Side chain swaps in an antibody Fv against a sigma factor domain

The starting design is an antibody Fv modelled against a mostly helical surface of an RNA polymerase sigma factor 70 region 4 type 2 domain-containing protein from Nitrospinota. Every structure and binding effect here is a prediction, not an experimental result.

Target: MNETTTVANLDELGIVPGNMEKESWLDCLAEGIDDLPVTERLIISLFYYEGLTIQEIALVLEMAEPEVSKIHYDTVLELLKR

Starting design: VH: QVQLQESGPGLVKPSETLSLTCTVSGFSVSRSYLHWVRQAPGKGLEWLGVISGNGKTDYNTPFTSRLTISVDTSKNQFSLKLSSVTAADTAVYYCARSYDNPFDHWGQGTLVTVSS VL: EIVLTQSPDFQSVTPKEKVTITCRASQSIYYFLHWYQQKPDQSPKLLIKHASTLASGIPSRFSGSGSGTDFTLTINSLEAEDAATYYCQQAGTYPYTFGQGTKLEIK

This is the structural model for those sequences.
């Protein structure tokens, strides 16, 4: 539920380039999150700010676990384009 | 400390229903995604399906008409029923938990033989 | 359904050699590919998650790489205890599927 928790979850999925600073990724999230569609915003918020795992997010949102994984991945890639 | 253990009859007659229970400790089924995987003797692993702690299921395509997975949160258990079994359903049956996507813990497996 | 094809099906290996096992997916699964080790009469054990992350308690001689459709499990300096069957598994979409397995034996 704090910045440290959300950054730790980032490394687990291996999505962010290895040379990006954690603070730079958090700034990227903060700048882009409000522009995301509702589902994407919920997933990103639960994963990075609340520290939930993919399966916990899937349970909360009543979605299939791999569906949440895919949306998370696609959303991070979209945020990184910015 | 996370443990899963399969239980149920090891011998089932053709055309009957195979029924197994997975007893879980060290975590709550109500907050989990729980899977059944099987392995025919000398063969590879086959995913059967999943149940969430709130009862949502997804089944592998060949099993959609015969497979029922259910959860009992009061007993911290989930179960499998596979109807109309044949010799092709002879396999070791595993229950497993997914955590952050992979299967991080598996039961020891139980052999079910379908024979007259 | 996503088909995973492992190569080779079987390999007999001398101790201390480097072993490479590949897994090819029929369509992109990004990095949602996991590797398991299964010894005779035992349950599978998670080795590598998300293509490249070593699972807890797994020796560092194991490593994984790849994304999209082409994935590799590497055992650097094989030990006798590594004789087992290895499976890749995709978790990008239901139904989850496994590769057919790669059996390693010690010469």

Binder residues carry HC or LC for heavy or light chain, and unprefixed residues belong to the target. Numbering runs sequentially along each chain.

HC Y33 lies across Q55, A58 and L59, while CDR-H3 hydrogen bonds to I54, Q55, E65 and S69. LC Y30 and LC F32 cover K70 and Y73, and LC Y94 and LC Y96 rest against P66. Each step is compared with the parent, meaning the best design so far.

HC N54P, in CDR-H2, leaves predicted binding about level. Proline sits against L59 as asparagine does, suggesting that this contact needs no amide. The parent stays.

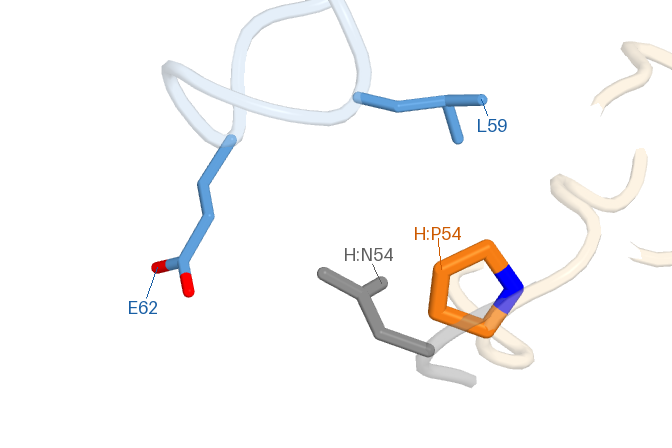
HC N54P near L59 and E62, with the old side chain gray, the new one orange and target residues blue. Only one of the repeated predictions is pictured each time, with dashes for its possible hydrogen bonds; a bond that most other predictions lack is treated as absent in the text.

HC D100Y with LC Y96H is predicted to diminish binding sharply. In the parent, the CDR-H3 aspartate bonds to the I54 backbone despite the like charge of nearby E12, and the CDR-L3 tyrosine covers P66. The variant cannot be placed reliably, and neither swap can be blamed alone.

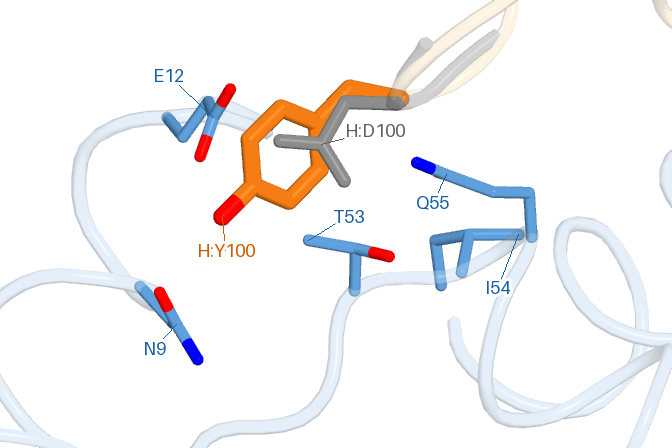
HC D100Y laid onto the parent's pose, near N9, E12, T53, I54 and Q55.

With HC S98H, in CDR-H3, the prediction hardly moves. Histidine keeps serine's hydrogen bond to E65 and adds packing there, but neighboring contacts with T53, Q55 and A58 drop away, perhaps cancelling the gain. Serine stays.

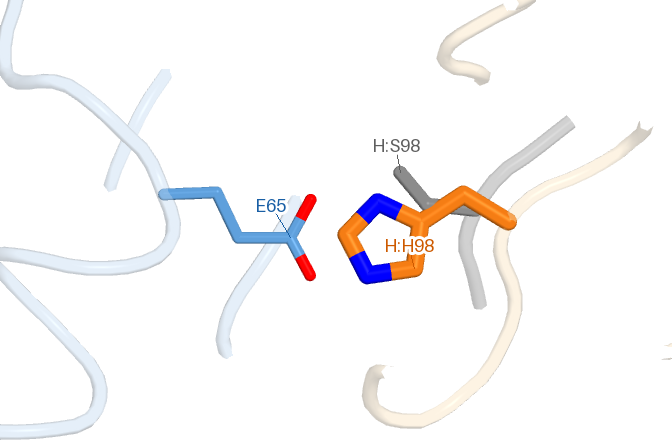
HC S98H beside E65.

LC G92Y, in CDR-L3, comes out even and is not kept. Glycine only grazes P66, whereas tyrosine lies along K70 and hydrogen bonds to it. LC Y30 loses its own hold on K70, so one contact may simply replace another.

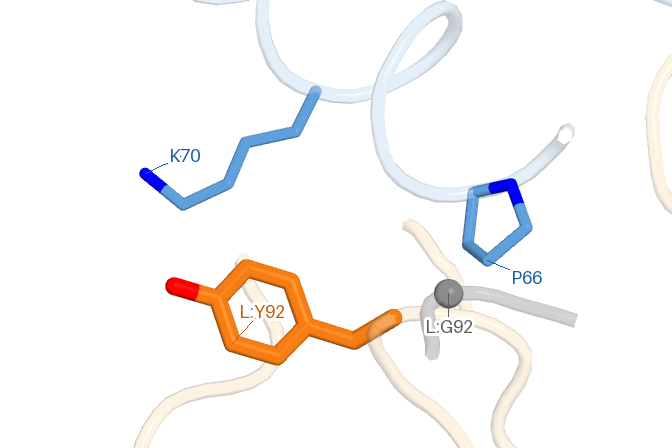
LC G92Y near P66 and K70.

Predicted binding is weaker with LC Y96N. Aromatic rings make good partners for proline, and a small amide probably cannot cover P66 as tyrosine does, though the variant's placement is too uncertain to confirm this.

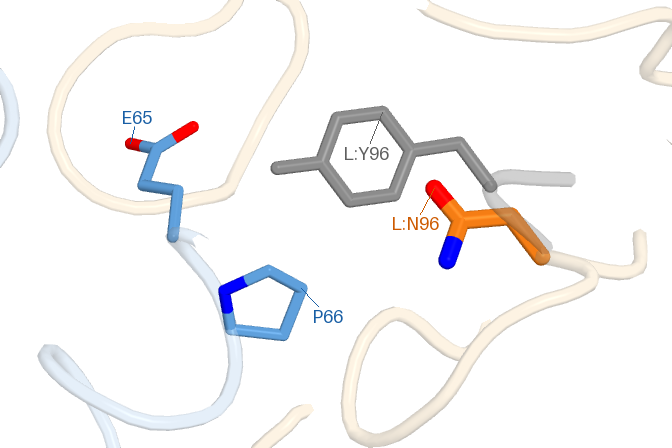
LC Y96N near E65 and P66.

HC S98R comes out far behind in the prediction, with no dependable binding geometry. A positive charge looks like a match for E65, but arginine may be too long for the spot where serine makes its hydrogen bond.

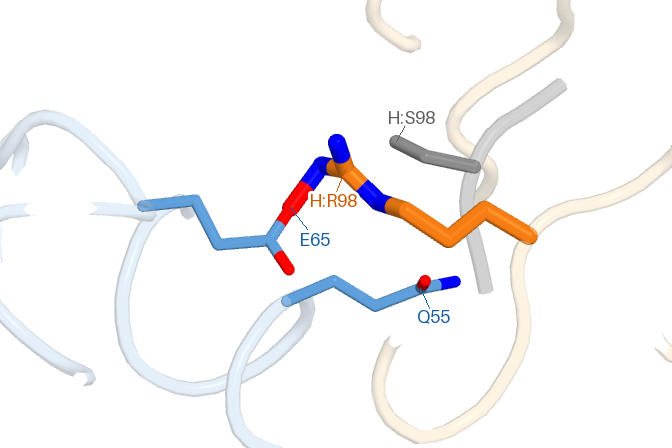
HC S98R near Q55 and E65.

Together, LC Y31K and LC T93I leave predicted binding much the same. In CDR-L1, lysine trades tyrosine's contacts with I15 and Y73 for one with L13, while the CDR-L3 isoleucine, like threonine, only skims P66. Neither is carried forward.

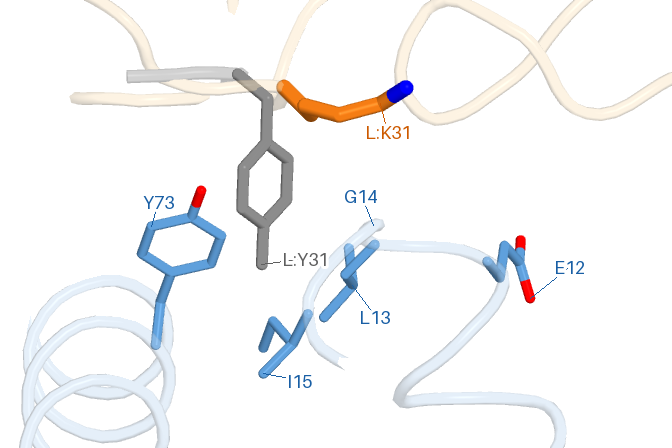
LC Y31K near E12, L13, G14, I15 and Y73.

LC Y94M is predicted to diminish binding greatly. This CDR-L3 tyrosine spans A64 and P66, and a flexible methionine may be a poor substitute for its flat ring and hydroxyl. No trustworthy pose emerges.

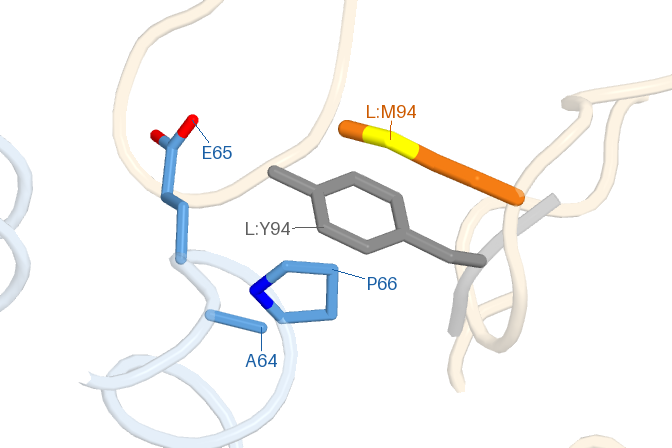
LC Y94M near A64, E65 and P66.

HC S98T is predicted to boost binding and becomes the parent. Threonine retains the hydrogen bond to E65 and gains a backbone hydrogen bond with Q55, although HC N101 loses its backbone bond to E65. The extra methyl may steady the loop while leaving the hydroxyl within reach of the glutamate.

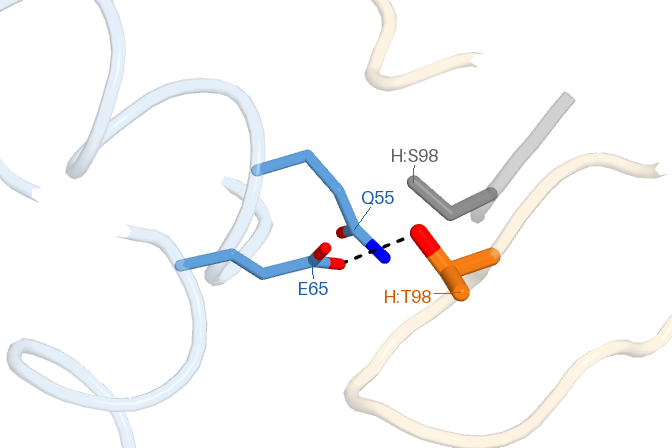
HC S98T near Q55 and E65.

LC T93M ties with this parent in the prediction and is set aside. Both side chains only brush P66, as isoleucine does, so this position seems to contribute little.

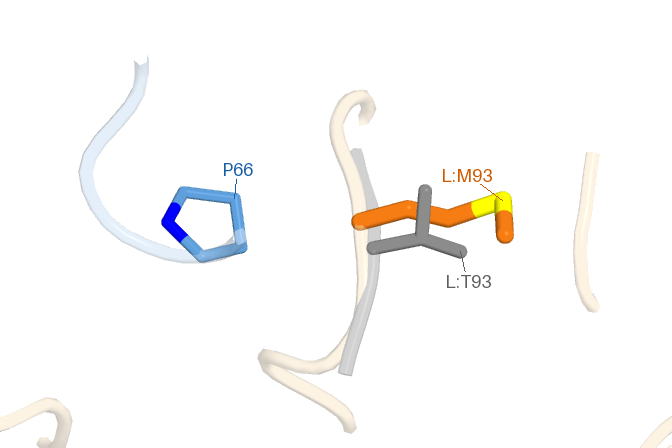
LC T93M beside P66.

With LC Y94F, predicted binding is much weaker. The ring still covers A64 and P66, but HC Y33 loses its packing against Q55 and HC N101 its hydrogen bond to S69. Only a hydroxyl is removed, which implies that it matters, though the local contacts do not explain so large a drop.

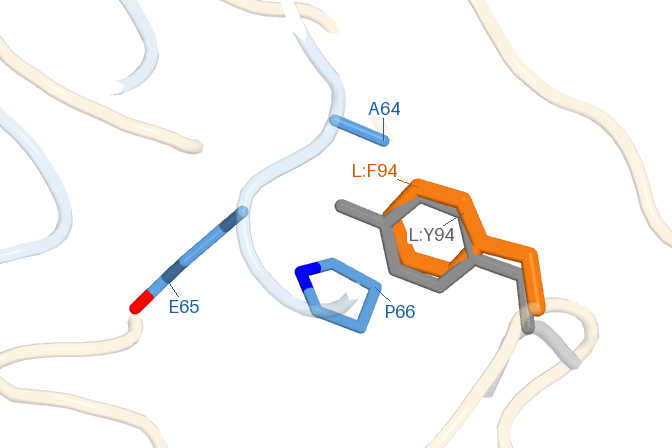
LC Y94F near A64, E65 and P66.

HC S52F, in CDR-H2, comes out behind in the prediction. Serine scarcely reaches L59, and phenylalanine makes only glancing contact with L59 and M63. Contacts elsewhere reshuffle, with losses at T53, S69 and K70, so the ring may disturb the fit without burying much surface.

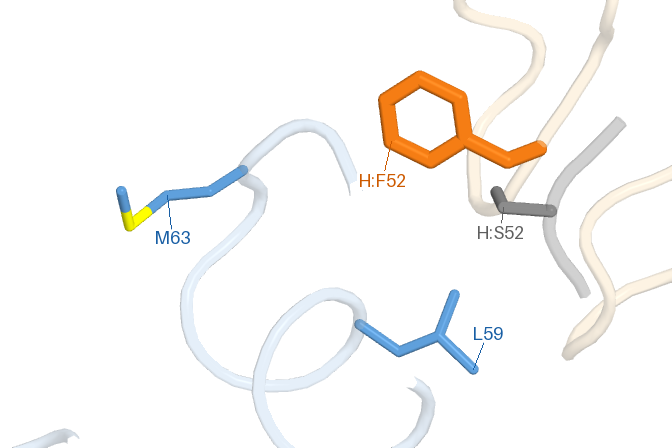
HC S52F near L59 and M63.

The step pairing LC G92Y with LC Y94R makes predicted binding far weaker and leaves the pose unresolved. Losing the tyrosine over A64 and P66 is the likelier cause, since LC G92Y alone is neutral in the starting design, but the arginine is not tested separately.

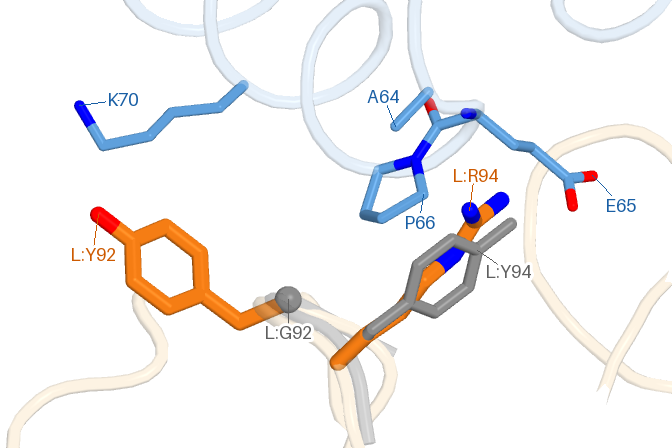
LC Y94R and LC G92Y laid onto the parent's pose, near A64, E65, P66 and K70.

HC Y33S is predicted to diminish binding. The parent's CDR-H1 tyrosine contacts Q55, A58, L59 and E65 and hydrogen bonds to the M63 backbone. Serine offers a hydrogen bond to E65, apparently too little to replace that broad coverage.

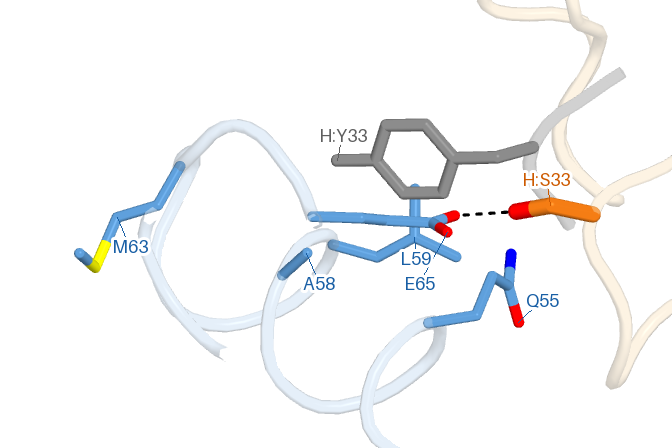
HC Y33S near Q55, A58, L59, M63 and E65.

HC T98Q falls far behind in the prediction. Glutamine bonds to and presses against E65, and HC N101 and LC Y96 also gain hydrogen bonds to it, but threonine's backbone bond with Q55 is gone. That link, or the loop shape behind it, may matter more than extra partners for E65.

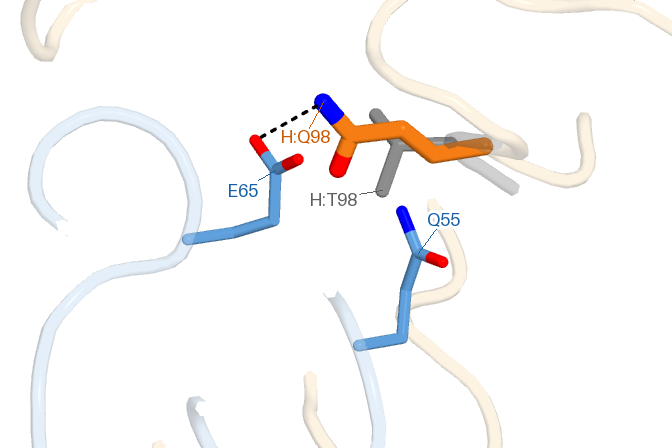
HC T98Q near Q55 and E65.

Predicted binding is stronger with HC N101M, which joins HC S98T in the parent. This CDR-H3 position exchanges a hydrogen bond to S69 for packing against it, and methionine is plausibly easier to bury than an amide. The pose also shifts: LC Y30 moves its hydrogen bond from K70 to D74, and HC Y33 gains one to the L59 backbone, so the benefit may not be purely local.

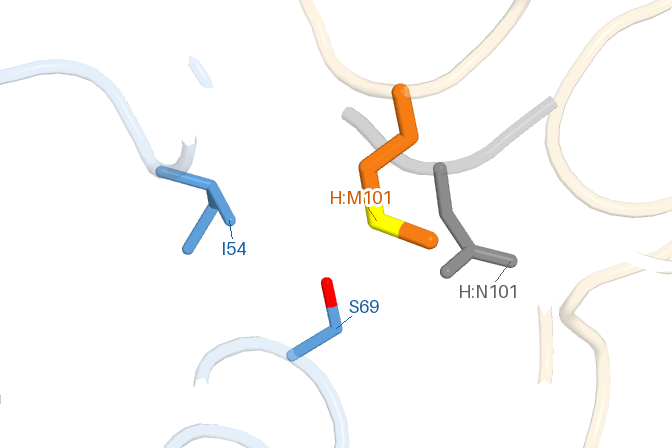
HC N101M near I54 and S69.

LC Y31I with LC G92F comes out ahead in the prediction, and both are kept. The parent's tyrosine touches N9 and Y73, whereas isoleucine meets L13 and Y73, a more hydrophobic pairing. Phenylalanine replaces glycine's backbone hydrogen bond to K70 with packing, presumably along the lysine's hydrocarbon stem. Elsewhere, HC H35 bonds to E65, HC M101 reaches I54 and LC F32 gains contact with Y73. Better nonpolar fit may explain the gain, but neither swap can be credited alone.

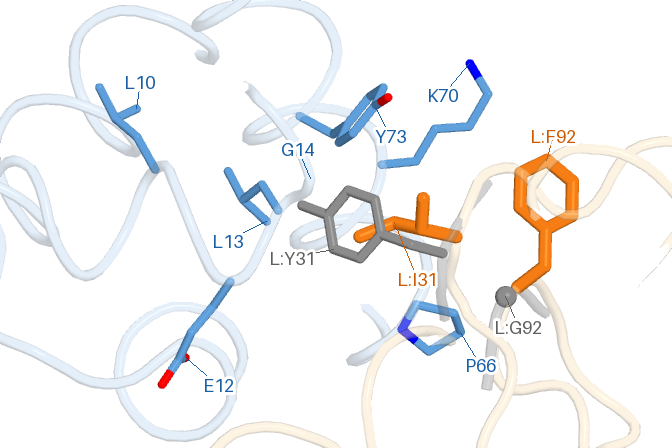
LC Y31I and LC G92F near target residues including L13, P66, K70 and Y73.

The best design overall carries HC S98T, HC N101M, LC Y31I and LC G92F. Its predicted binding is far stronger than the starting design's, with moderate confidence in the modelled interface.

Final design: VH: QVQLQESGPGLVKPSETLSLTCTVSGFSVSRSYLHWVRQAPGKGLEWLGVISGNGKTDYNTPFTSRLTISVDTSKNQFSLKLSSVTAADTAVYYCARTYDMPFDHWGQGTLVTVSS VL: EIVLTQSPDFQSVTPKEKVTITCRASQSIYIFLHWYQQKPDQSPKLLIKHASTLASGIPSRFSGSGSGTDFTLTINSLEAEDAATYYCQQAFTYPYTFGQGTKLEIK

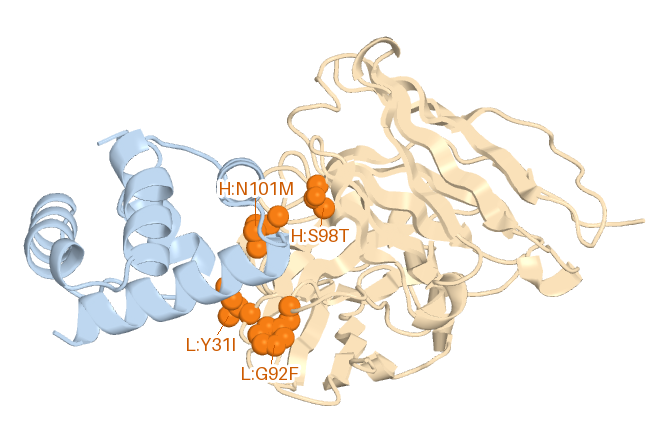
The final complex, with the target pale blue, the binder pale orange and side chains that differ from the start as orange spheres.

Against this target, the predictions favor tyrosine at HC 33 across Q55, A58 and L59, and at LC 94 and LC 96 around P66. Even phenylalanine falls short at LC 94, where the final model shows a hydrogen bond to E65. At HC 98, threonine is the preferred partner for E65 and Q55, with serine and histidine behind it.

They also favor nonpolar packing: methionine at HC 101 against I54 and S69, and, as a pair, isoleucine at LC 31 against L13 and Y73 with phenylalanine at LC 92 against K70. LC Y30 and LC F32 complete that patch, and salt bridges join HC R31 to E56 and LC K49 to E12, though no swap tests these residues. HC 54 and LC 93 look tolerant but offer no gain. The predictions argue against replacing the anchoring tyrosines, putting long, flexible arginine or glutamine at HC 98, or adding a bulky ring at HC 52.